What Makes a Nanobody Fit the DUF4376 Domain

The target is a DUF4376 domain-containing protein from Escherichia coli; DUF stands for "domain of unknown function". The sequence used here may be only one domain of the full protein.

Target sequence: MWKKISNPQWADKDHTAVNCMVKFEHIEQAVPFTATASDTEAYGRDIYAACLRGEAGEIAEYVQPSISPEKARETQNRRDQRLA

The binder is a nanobody, a single antibody domain that meets its target mostly through three loops, CDR1, CDR2 and CDR3. Residues are numbered straight along each chain as shown.

Starting nanobody: EVQLQASGGGFVQPGGSLRLSCAASGATSSILKMGWFRQAPGKEREFVSAINTIIPNSHYYADSVKGRFTISRDNSKNTVYLQMNSLRAEDTATYYCAWSSTLGNPTTADYWGQGTQVTVSS

Structure prediction before any mutation:
């Protein structure tokens, strides 16, 4: 299904999800992927497990976005609209 | 820019069925996941279902709708459908279509459209 995982990074400070780039067999470009242990698809759980085994190297630590408190609040409001 | 148009909501008795549609237009090559969220009065918006546009047969469902709802996709029209069967009063909500440019975690979306009302009442 997938061939390669790169650039793994924790998506949150609690280490519940890993952001990475995944090269899928049938897709020319690597695509963004958020991996979790609770993904209901086997390939999603496999990607998460591979990241934790270090198959794509060390998982980079969570980096809090470098934006002002005002911009952070505006960005969060926009994300809530997107999610809602 | 992606635009979403949701439709198909309505009023139905418990045990009934509805089919929601969401058509995407614009810069649709960015869409890797499409799906549905819902929000009932007085409750937080919750994930319902999503479909992967680039991995065949990759579908996600919230536990509360598994076995009753089926998500599907018509690639030629950039349209996803949510077939809702065995509807219950607790399914009453505004349903929002959404999309994302990131695969995996089904509870995230980049954008969402206007909602369509589903009301299940005896």

The site on the target is mixed. Its greasy part is made of strand residues Phe24, Val31, Pro32 and Phe33, with Met1 and Ile27 in loops nearby. Around it lie polar and charged groups: Thr34, Asp39, Glu41, Tyr43 and a helix carrying Arg78, Arg79 and Asp80. In the starting model, the binder's Leu32, Ile54, Ile55 and Leu103 cover greasy ground, while the backbones of Leu103 and Asn105 pair with the target strand. Everything below, poses and rankings alike, comes out of structure prediction; nothing has been measured in a lab.

Each variant is compared with the template, the best design so far, which at first is the starting nanobody.

1. The variant with asparagine 52 to isoleucine, asparagine 57 to leucine and tyrosine 111 to phenylalanine is predicted to lose a great deal of affinity for the target. In the template, Asn52 in CDR2 hydrogen-bonds to the target's Tyr43, Asn57 brushes Glu41, and Tyr111 in CDR3 lightly meets Arg78 and Arg82. With the substitutions, the model cannot settle on a way to dock the binder, so there are no new contacts to read. All three swap a polar side chain for a greasy one in polar or charged surroundings, which may be the trouble. The template stays as it is.

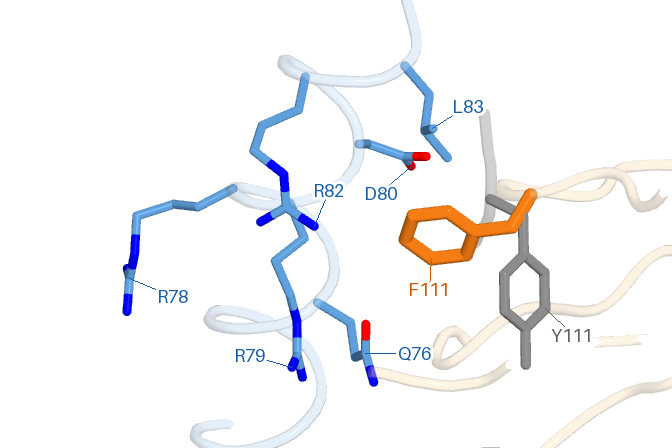
Tyrosine 111 to phenylalanine, with the old side chain in gray, the new one in orange and target residues, including Arg78 and Arg82, in blue. Each close-up shows one of several predicted models, with close polar atoms joined by dashes; only those that persist from model to model count as bonds in the text.

2. Change: leucine 32 to proline, isoleucine 55 to valine and leucine 103 to methionine. Predicted effect on the binder's hold on the target: much looser. Leu32 in CDR1 rests against the target's Val31, and Ile55 in CDR2 covers Met1, Phe24 and Tyr43. Leu103 in CDR3 fills space beside Phe24 and Phe33 while its backbone pairs with Pro32 and Thr34. The variant has no dependable docked model. Its new side chains are all still greasy, so polarity is an unlikely culprit; proline and valine are smaller than what they replace and may cover less. The template is unchanged.

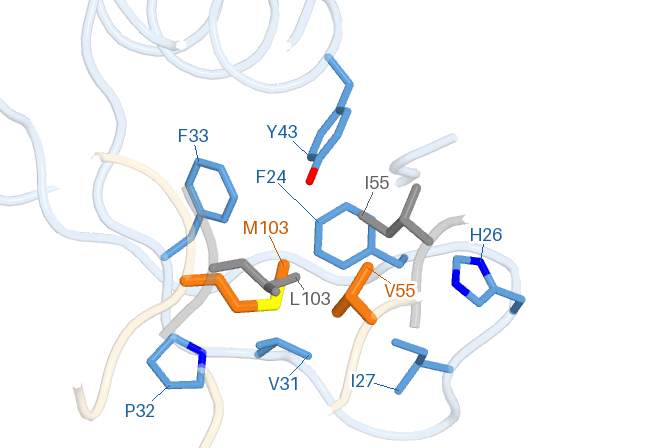
Leucine 103 to methionine and isoleucine 55 to valine, near the target's Phe24, Val31 and Phe33.

3. Threonine 107 to serine, aspartate 110 to methionine and tyrosine 111 to arginine are together expected to weaken the complex with the target. All three sit in CDR3. Thr107 touches nothing on the target, Asp110 makes slight contact with Arg82, and Tyr111 does so with Arg78 and Arg82. In the variant the binder shifts, and none of the new side chains keeps a steady contact. Charge offers a likely reason: the substitutions remove a negative group and add a positive one next to target arginines. The template carries on unaltered.

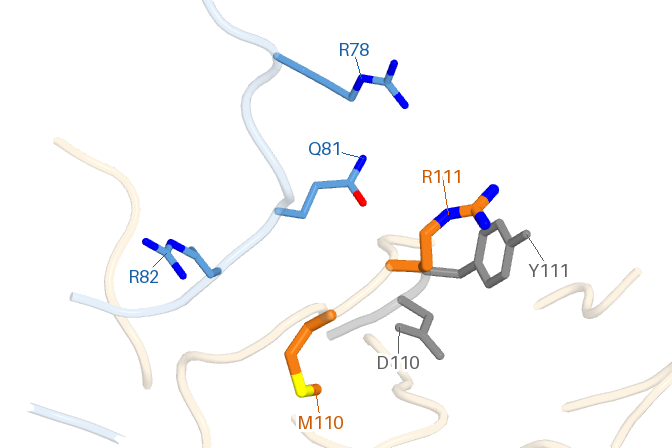
Tyrosine 111 to arginine and aspartate 110 to methionine, near the target's Arg78 and Arg82.

4. With serine 101 to asparagine and asparagine 105 to histidine included, the binder is predicted to underperform the template. Position 101, in CDR3, changes little: serine and asparagine alike only skim the target's Pro32. Asn105 matters more in the template, where its backbone pairs with that of Thr34 and its side chain rests there too. His105 loses that pairing and makes only loose contact with Thr34, Thr36 and Asp39, as the whole pose shifts. Histidine's larger ring may fit less easily so close to the strand. Neither substitution is kept.

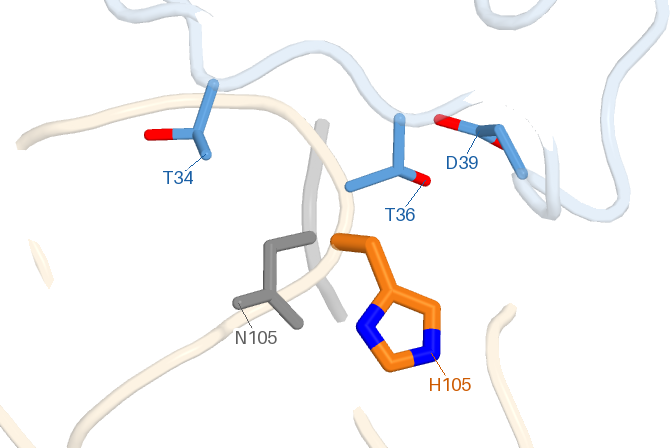
Asparagine 105 to histidine, near the target's Thr34, Thr36 and Asp39.

5. Isoleucine 54 to lysine plus leucine 103 to alanine, set against the template on predicted binding: advantage to the template. Ile54 in CDR2 sits on the target's Ile27, but Lys54 leaves it for a faint contact with His26. Ala103 keeps the backbone pairing with Pro32 and Thr34 and still meets Phe33, yet no longer reaches Phe24. There are gains elsewhere: the binder's Pro56 now rests on Met1 and His26, and its Tyr60 hydrogen-bonds to Asp39. They do not appear to make up for the greasy cover given up at both positions. The template remains.

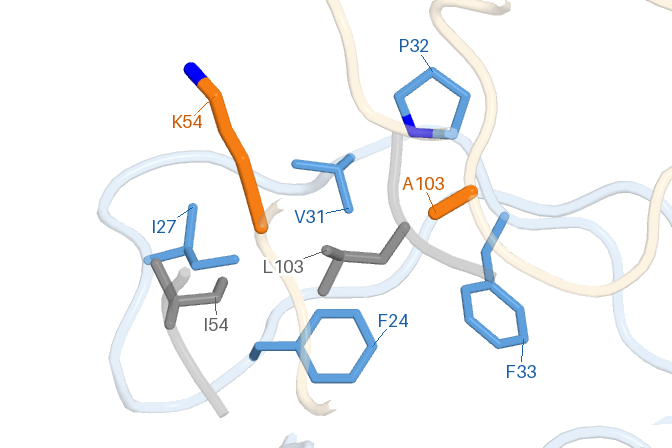
Leucine 103 to alanine and isoleucine 54 to lysine, near the target's Phe24, Ile27 and Phe33.

6. The binder with serine 101 to alanine, threonine 102 to arginine and tyrosine 111 to tryptophan roughly matches the template in the predictions. Ala101 skims the target's Pro32 just as serine does. Thr102 lies against Pro32 and Phe33; Arg102 instead covers Asn19 and Pro32, and its side chain hydrogen-bonds to the backbone of Phe33. Trp111 trades light contact with Arg78 and Arg82 for light contact with Arg79. The likeliest reading is an even exchange, with arginine's hydrogen bond offsetting the lost packing. Without a gain, the substitutions are not carried forward.

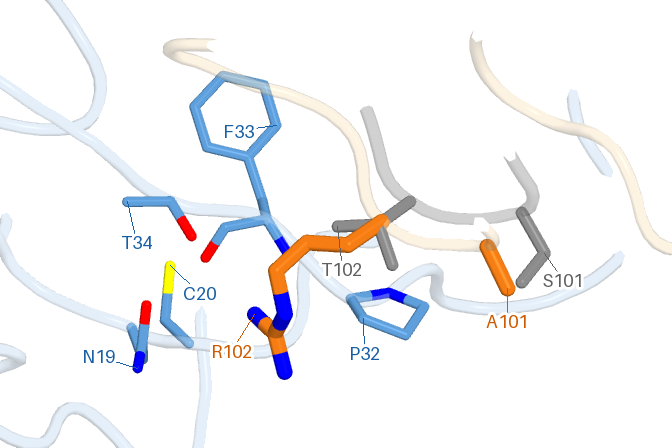
Threonine 102 to arginine and serine 101 to alanine, near the target's Asn19, Pro32 and Phe33.

7. The variant with serine 101 to tryptophan and leucine 103 to phenylalanine is predicted to lose affinity for the target by a wide margin. Ser101 is a small residue at the edge of the target's Pro32, and Leu103 is the CDR3 residue seated by Phe24 and Phe33. No trustworthy arrangement of the complex emerges, so the fate of those contacts is unknown. Tryptophan is far larger than serine, and there may be no room for it here. The template holds its place.

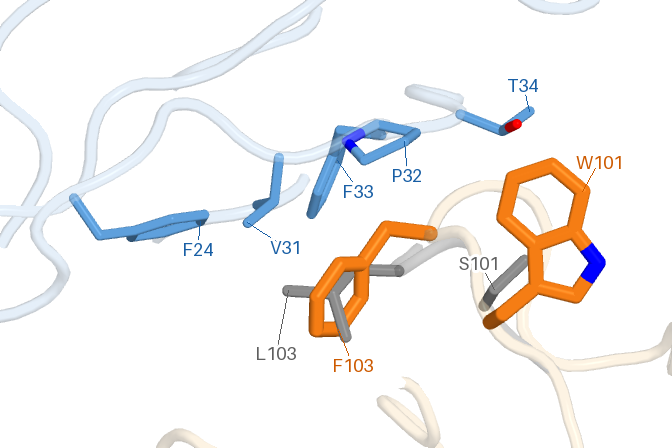
Leucine 103 to phenylalanine and serine 101 to tryptophan, laid onto the earlier design's pose near the target's Phe24, Pro32 and Phe33.

8. Change: glycine 104 to aspartate and tyrosine 111 to aspartate. Predicted effect on the binder's hold on the target: much looser. Gly104, at the tip side of Leu103 in the CDR3 sequence, lightly meets the target's Phe33, Thr34 and Asp39. Tyr111 lies near Arg78 and Arg82. The docking becomes too uncertain to interpret. An aspartate at 104 would bring negative charge close to Asp39, a plausible source of repulsion, whereas at 111 the same charge should suit the arginines. The template does not change.

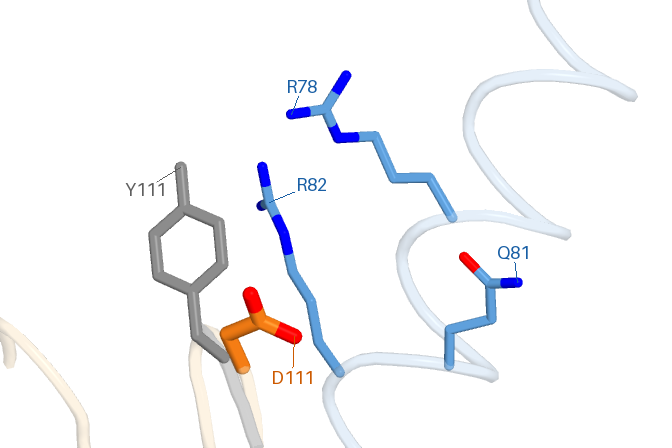
Tyrosine 111 to aspartate, laid onto the earlier design's pose near the target's Arg78 and Arg82.

9. Glycine 104 to arginine and threonine 108 to isoleucine are together expected to weaken the complex with the target severely. Thr108, also in CDR3, has no steady target contact to lose, while Gly104 sits lightly by Phe33, Thr34 and Asp39. The model again fails to commit to a pose. Arginine's positive charge ought to suit Asp39, so size is the likelier problem: glycine has no side chain, and arginine has a long one. The template is retained.

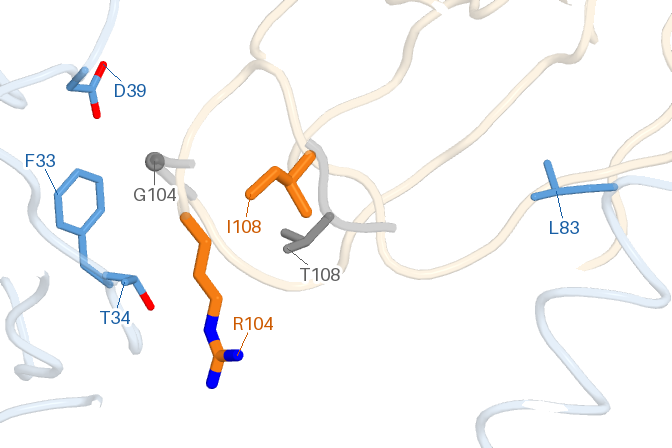
Glycine 104 to arginine and threonine 108 to isoleucine, near the target's Phe33, Thr34 and Asp39.

10. With serine 101 to tyrosine, glycine 104 to arginine and threonine 107 to tryptophan included, the binder is predicted to fall far behind the template. Ser101 and Gly104 make only light contacts, with the target's Pro32 and with Phe33, Thr34 and Asp39 respectively, and Thr107 makes none. The variant's placement on the target cannot be resolved. Every newcomer is much bulkier than the residue it replaces, so crowding in CDR3 is a fair guess, though the substitutions cannot be told apart. None is adopted.

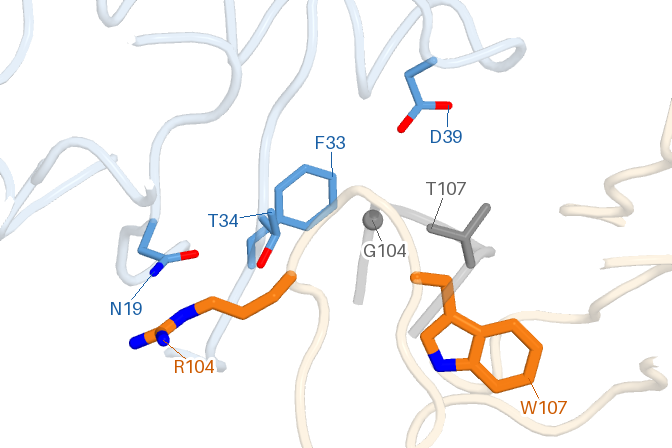
Glycine 104 to arginine and threonine 107 to tryptophan, laid onto the earlier design's pose near the target's Phe33, Thr34 and Asp39.

11. Leucine 103 to tyrosine plus glycine 104 to arginine, set against the template on predicted binding: a large advantage to the template. These neighbors lie where CDR3 runs along the target strand, with Leu103 against Phe24 and Phe33 and Gly104 lightly by Thr34 and Asp39. The prediction yields no stable picture of the complex. Tyrosine is bigger than leucine and carries a polar hydroxyl, which may suit the greasy spot poorly, but Arg104 could be equally to blame. The template stands.

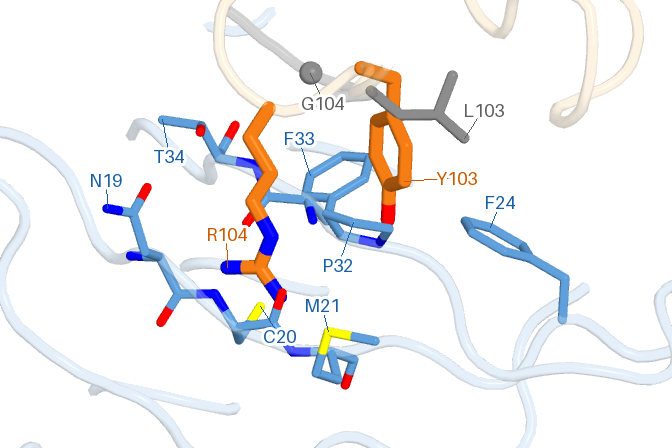
Leucine 103 to tyrosine and glycine 104 to arginine, laid onto the earlier design's pose near the target's Phe24, Phe33 and Thr34.

12. The binder with isoleucine 54 to threonine, serine 58 to phenylalanine and threonine 107 to glutamate outbinds the template in the predictions. Thr54 gives up the contact with the target's Ile27. Ser58 hydrogen-bonds to Tyr43 and touches Glu41; Phe58 drops both interactions but lies against Met1 and Tyr43. Glu107 meets Thr40, where threonine met nothing. The pose shifts too: Leu32 moves from Val31 to Pro32, Ile55 swaps Phe24 for Ile27, Thr102 gains a hydrogen bond to Thr34, and Asn52 loses its bond to Tyr43. Phenylalanine's greasy ring plausibly suits Met1 and Tyr43, but the gain belongs to the set. All three substitutions enter the new template.

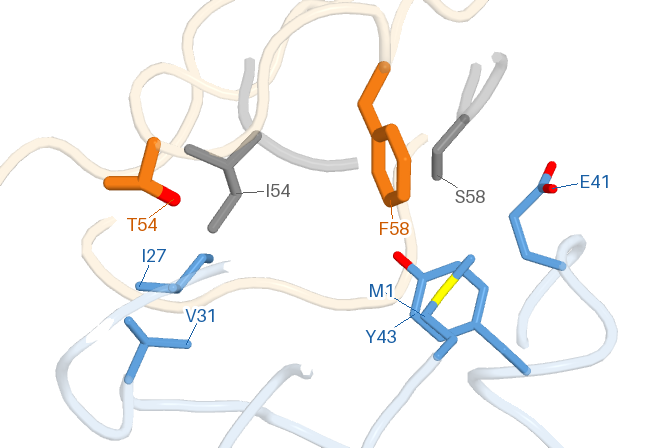
Serine 58 to phenylalanine and isoleucine 54 to threonine, near the target's Met1, Ile27 and Tyr43.

13. The variant with asparagine 52 to aspartate and glutamate 107 back to threonine is predicted to lose much of its affinity for the target. Asp52 meets the target's Tyr43 as faintly as asparagine does. Thr107 no longer reaches Thr40, perhaps because it is shorter than glutamate. The pose moves, and other contacts go with it: Leu32 leaves Pro32, while the side chains of Thr102 and Asn105 lose hydrogen bonds to Thr34. Which substitution does the harm is unclear. The template keeps Asn52 and Glu107.

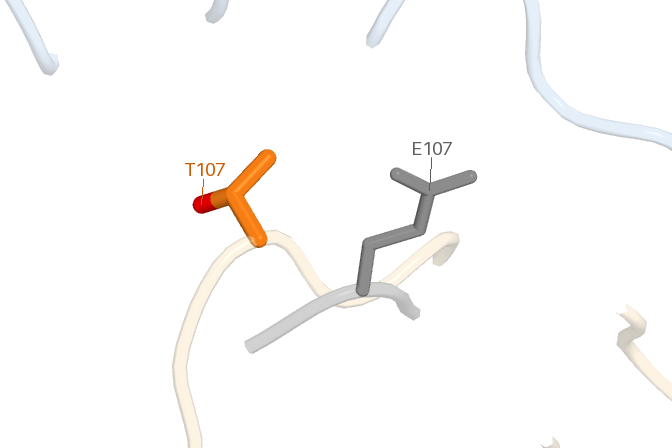
Glutamate 107 to threonine, with the old binder laid onto the new pose and no target residue close enough to be drawn.

14. Change: asparagine 52 to aspartate and threonine 102 to valine. Predicted effect on the binder's hold on the target: much looser. Asp52 loses even the faint contact with the target's Tyr43. Thr102 hydrogen-bonds along Pro32, Phe33 and Thr34; valine, with no polar group, keeps only the packing on Pro32 and Phe33. As the pose shifts, Tyr60 gains contact with Tyr43, but Asn105 loses hydrogen bonds to Thr34 and Thr36, and Pro106 leaves Glu41. The pair cannot be separated here, so neither the new charge nor the lost hydrogen bonds can be singled out. The template is unchanged.

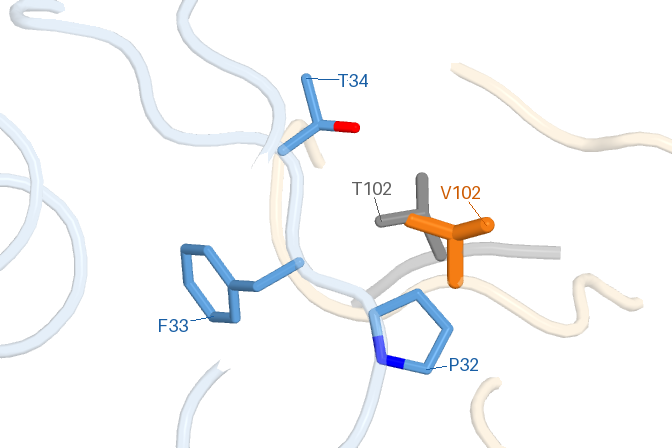
Threonine 102 to valine, near the target's Pro32, Phe33 and Thr34.

15. Threonine 54 back to isoleucine and threonine 102 to valine are together expected to strengthen the complex with the target. Ile54 settles on the target's Ile27 and Val31, where threonine touched nothing. Val102 gives up its predecessor's hydrogen bonds but lies against Pro32, Phe33 and Thr34. In the shifted pose Ile55 regains Phe24, while Asn105 loses its contacts with Thr36 and a hydrogen bond to Thr34. More greasy surface meeting greasy surface is the probable benefit, shared between the two substitutions. Both join the template, alongside Phe58 and Glu107.

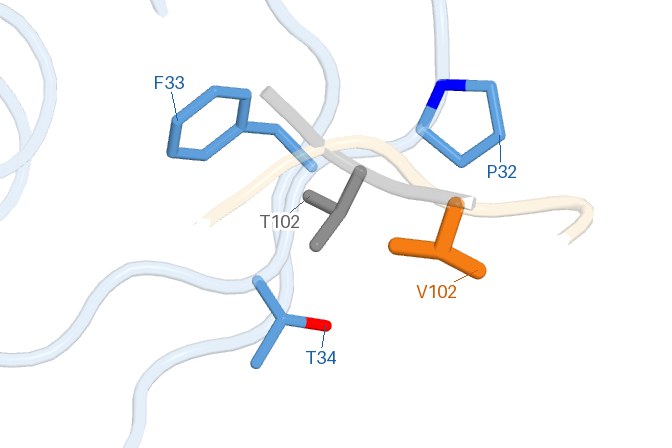
Threonine 102 to valine, near the target's Pro32, Phe33 and Thr34.

16. With asparagine 57 to aspartate, asparagine 105 to histidine and glutamate 107 to threonine included, the binder is predicted to underperform the template badly. Position 57 has no steady contact before or after. His105 preserves what Asn105 does in this template, a backbone hydrogen bond to the target's Asp39 and packing beside it. Thr107 again loses Thr40, probably for want of glutamate's length. Phe58 gains Glu41, but Ile54 leaves Val31 and Pro106 leaves Glu41. These changes look modest for so large a drop, and the contacts do not fully explain it. The template remains in force.

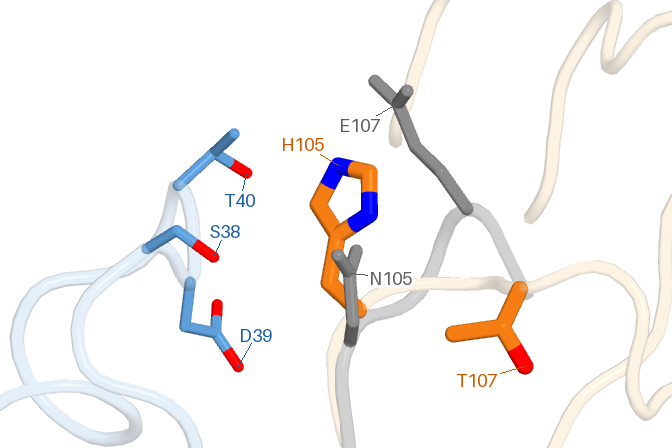
Asparagine 105 to histidine and glutamate 107 to threonine, near the target's Ser38, Asp39 and Thr40.

17. Isoleucine 55 to phenylalanine, serine 101 to asparagine and leucine 103 to phenylalanine, set against the template on predicted binding: a large advantage to the template. Yet the contacts at the changed positions survive. Phe55 still covers the target's Phe24 and Ile27, Asn101 still skims Pro32, and Phe103 still meets Val31 and Phe33 with its backbone pairing intact. Asn105 even gains hydrogen bonds to Thr34 and Thr36, though Ile54 loses Val31 as the pose shifts. The contact list does not account for the result; the bulk of the new rings is only a possibility. The template is kept.

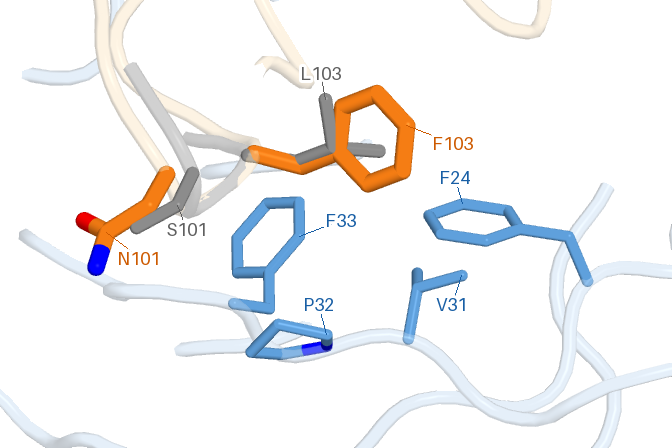
Leucine 103 to phenylalanine and serine 101 to asparagine, near the target's Phe24, Val31 and Phe33.

18. The binder with valine 102 to tyrosine, leucine 103 to methionine and glycine 104 to lysine falls far short of the template in the predictions. This stretch of CDR3 lies along the target strand: Val102 on Pro32, Phe33 and Thr34, Leu103 on Val31 and Phe33, and Gly104 lightly by Asp39. The model offers no firm pose for the variant. Tyrosine and lysine are much larger than valine and glycine, so crowding is again a reasonable suspicion. The template is untouched.

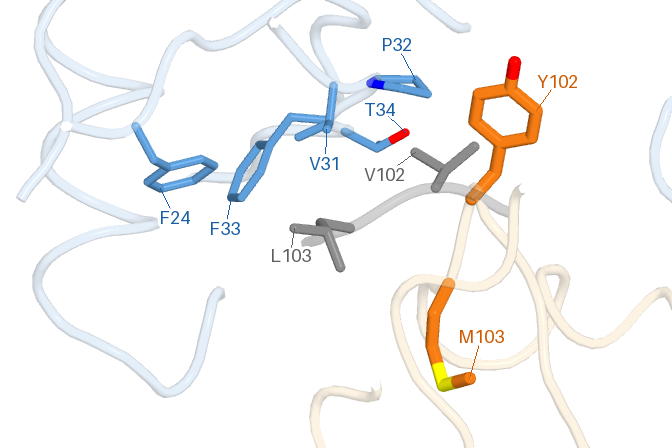
Leucine 103 to methionine and valine 102 to tyrosine, laid onto the earlier design's pose near the target's Val31, Pro32 and Phe33.

19. The variant with isoleucine 54 to glycine, asparagine 105 to histidine and tyrosine 111 to phenylalanine is predicted to lose affinity for the target by a large margin. In this template Ile54 covers Ile27 and Val31, Asn105 holds Asp39 through its backbone, and Tyr111 rests on Arg73 and Gln76. The variant's docking is left undecided. Glycine has no side chain to cover the greasy residues, which may contribute, but the other substitutions could matter as much. The template stays.

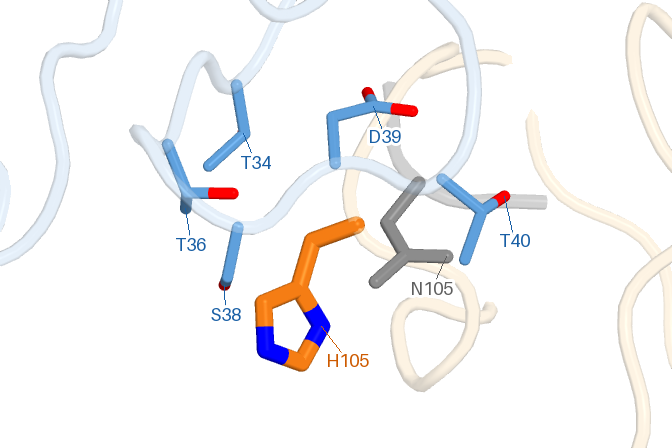
Asparagine 105 to histidine, near the target's Thr34, Asp39 and Thr40.

The best design overall is therefore the template set by isoleucine 54 and valine 102. It differs from the starting nanobody by serine 58 to phenylalanine, threonine 102 to valine and threonine 107 to glutamate, and it is predicted to bind far better, with a confidently modelled interface.

Final nanobody: EVQLQASGGGFVQPGGSLRLSCAASGATSSILKMGWFRQAPGKEREFVSAINTIIPNFHYYADSVKGRFTISRDNSKNTVYLQMNSLRAEDTATYYCAWSSVLGNPETADYWGQGTQVTVSS

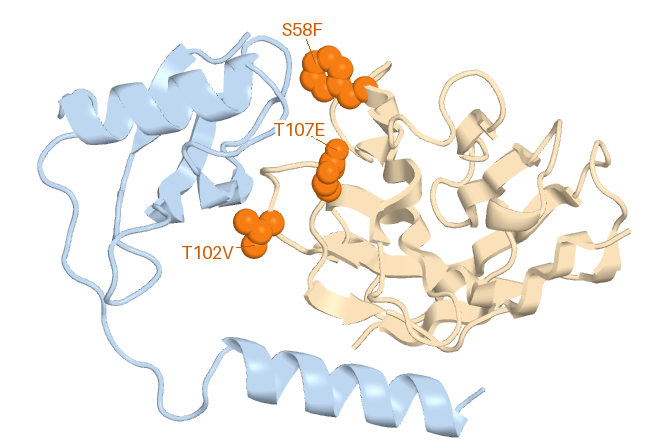
The whole final complex, with the target in pale blue, the binder in pale orange and the side chains that differ from the start as orange spheres.

What does this target want from a binder? The predictions favor greasy side chains over its greasy center: leucine at 32, isoleucine at 54 and 55, valine at 102 and leucine at 103. Replacements at 103, whether smaller, larger or more polar, appear only in variants that fall behind, though always with other changes. Position 54 is less strict, since threonine there was part of an improved set. Phenylalanine at 58 suits Met1 and Tyr43 in the model, but was tested only within that set.

Around this center, the predictions favor polar and charged partners. Glutamate at 107 reaches Thr40, and both variants that return it to threonine drop sharply. Aspartate at 110 forms a salt bridge with Arg73 in the final model. Tyrosine at 111 rests on Arg73 and Gln76; tryptophan was tolerated there in the early pose, while phenylalanine, arginine and aspartate came only in losing combinations.

The things to avoid are large or charged side chains in place of glycine 104, bulky rings at 101, and positive charge facing the target's arginines. Asparagine looks the safer choice at 52 and 105. Because every variant combined several substitutions, these are leanings rather than proven rules, and testing the changes one at a time would sharpen them.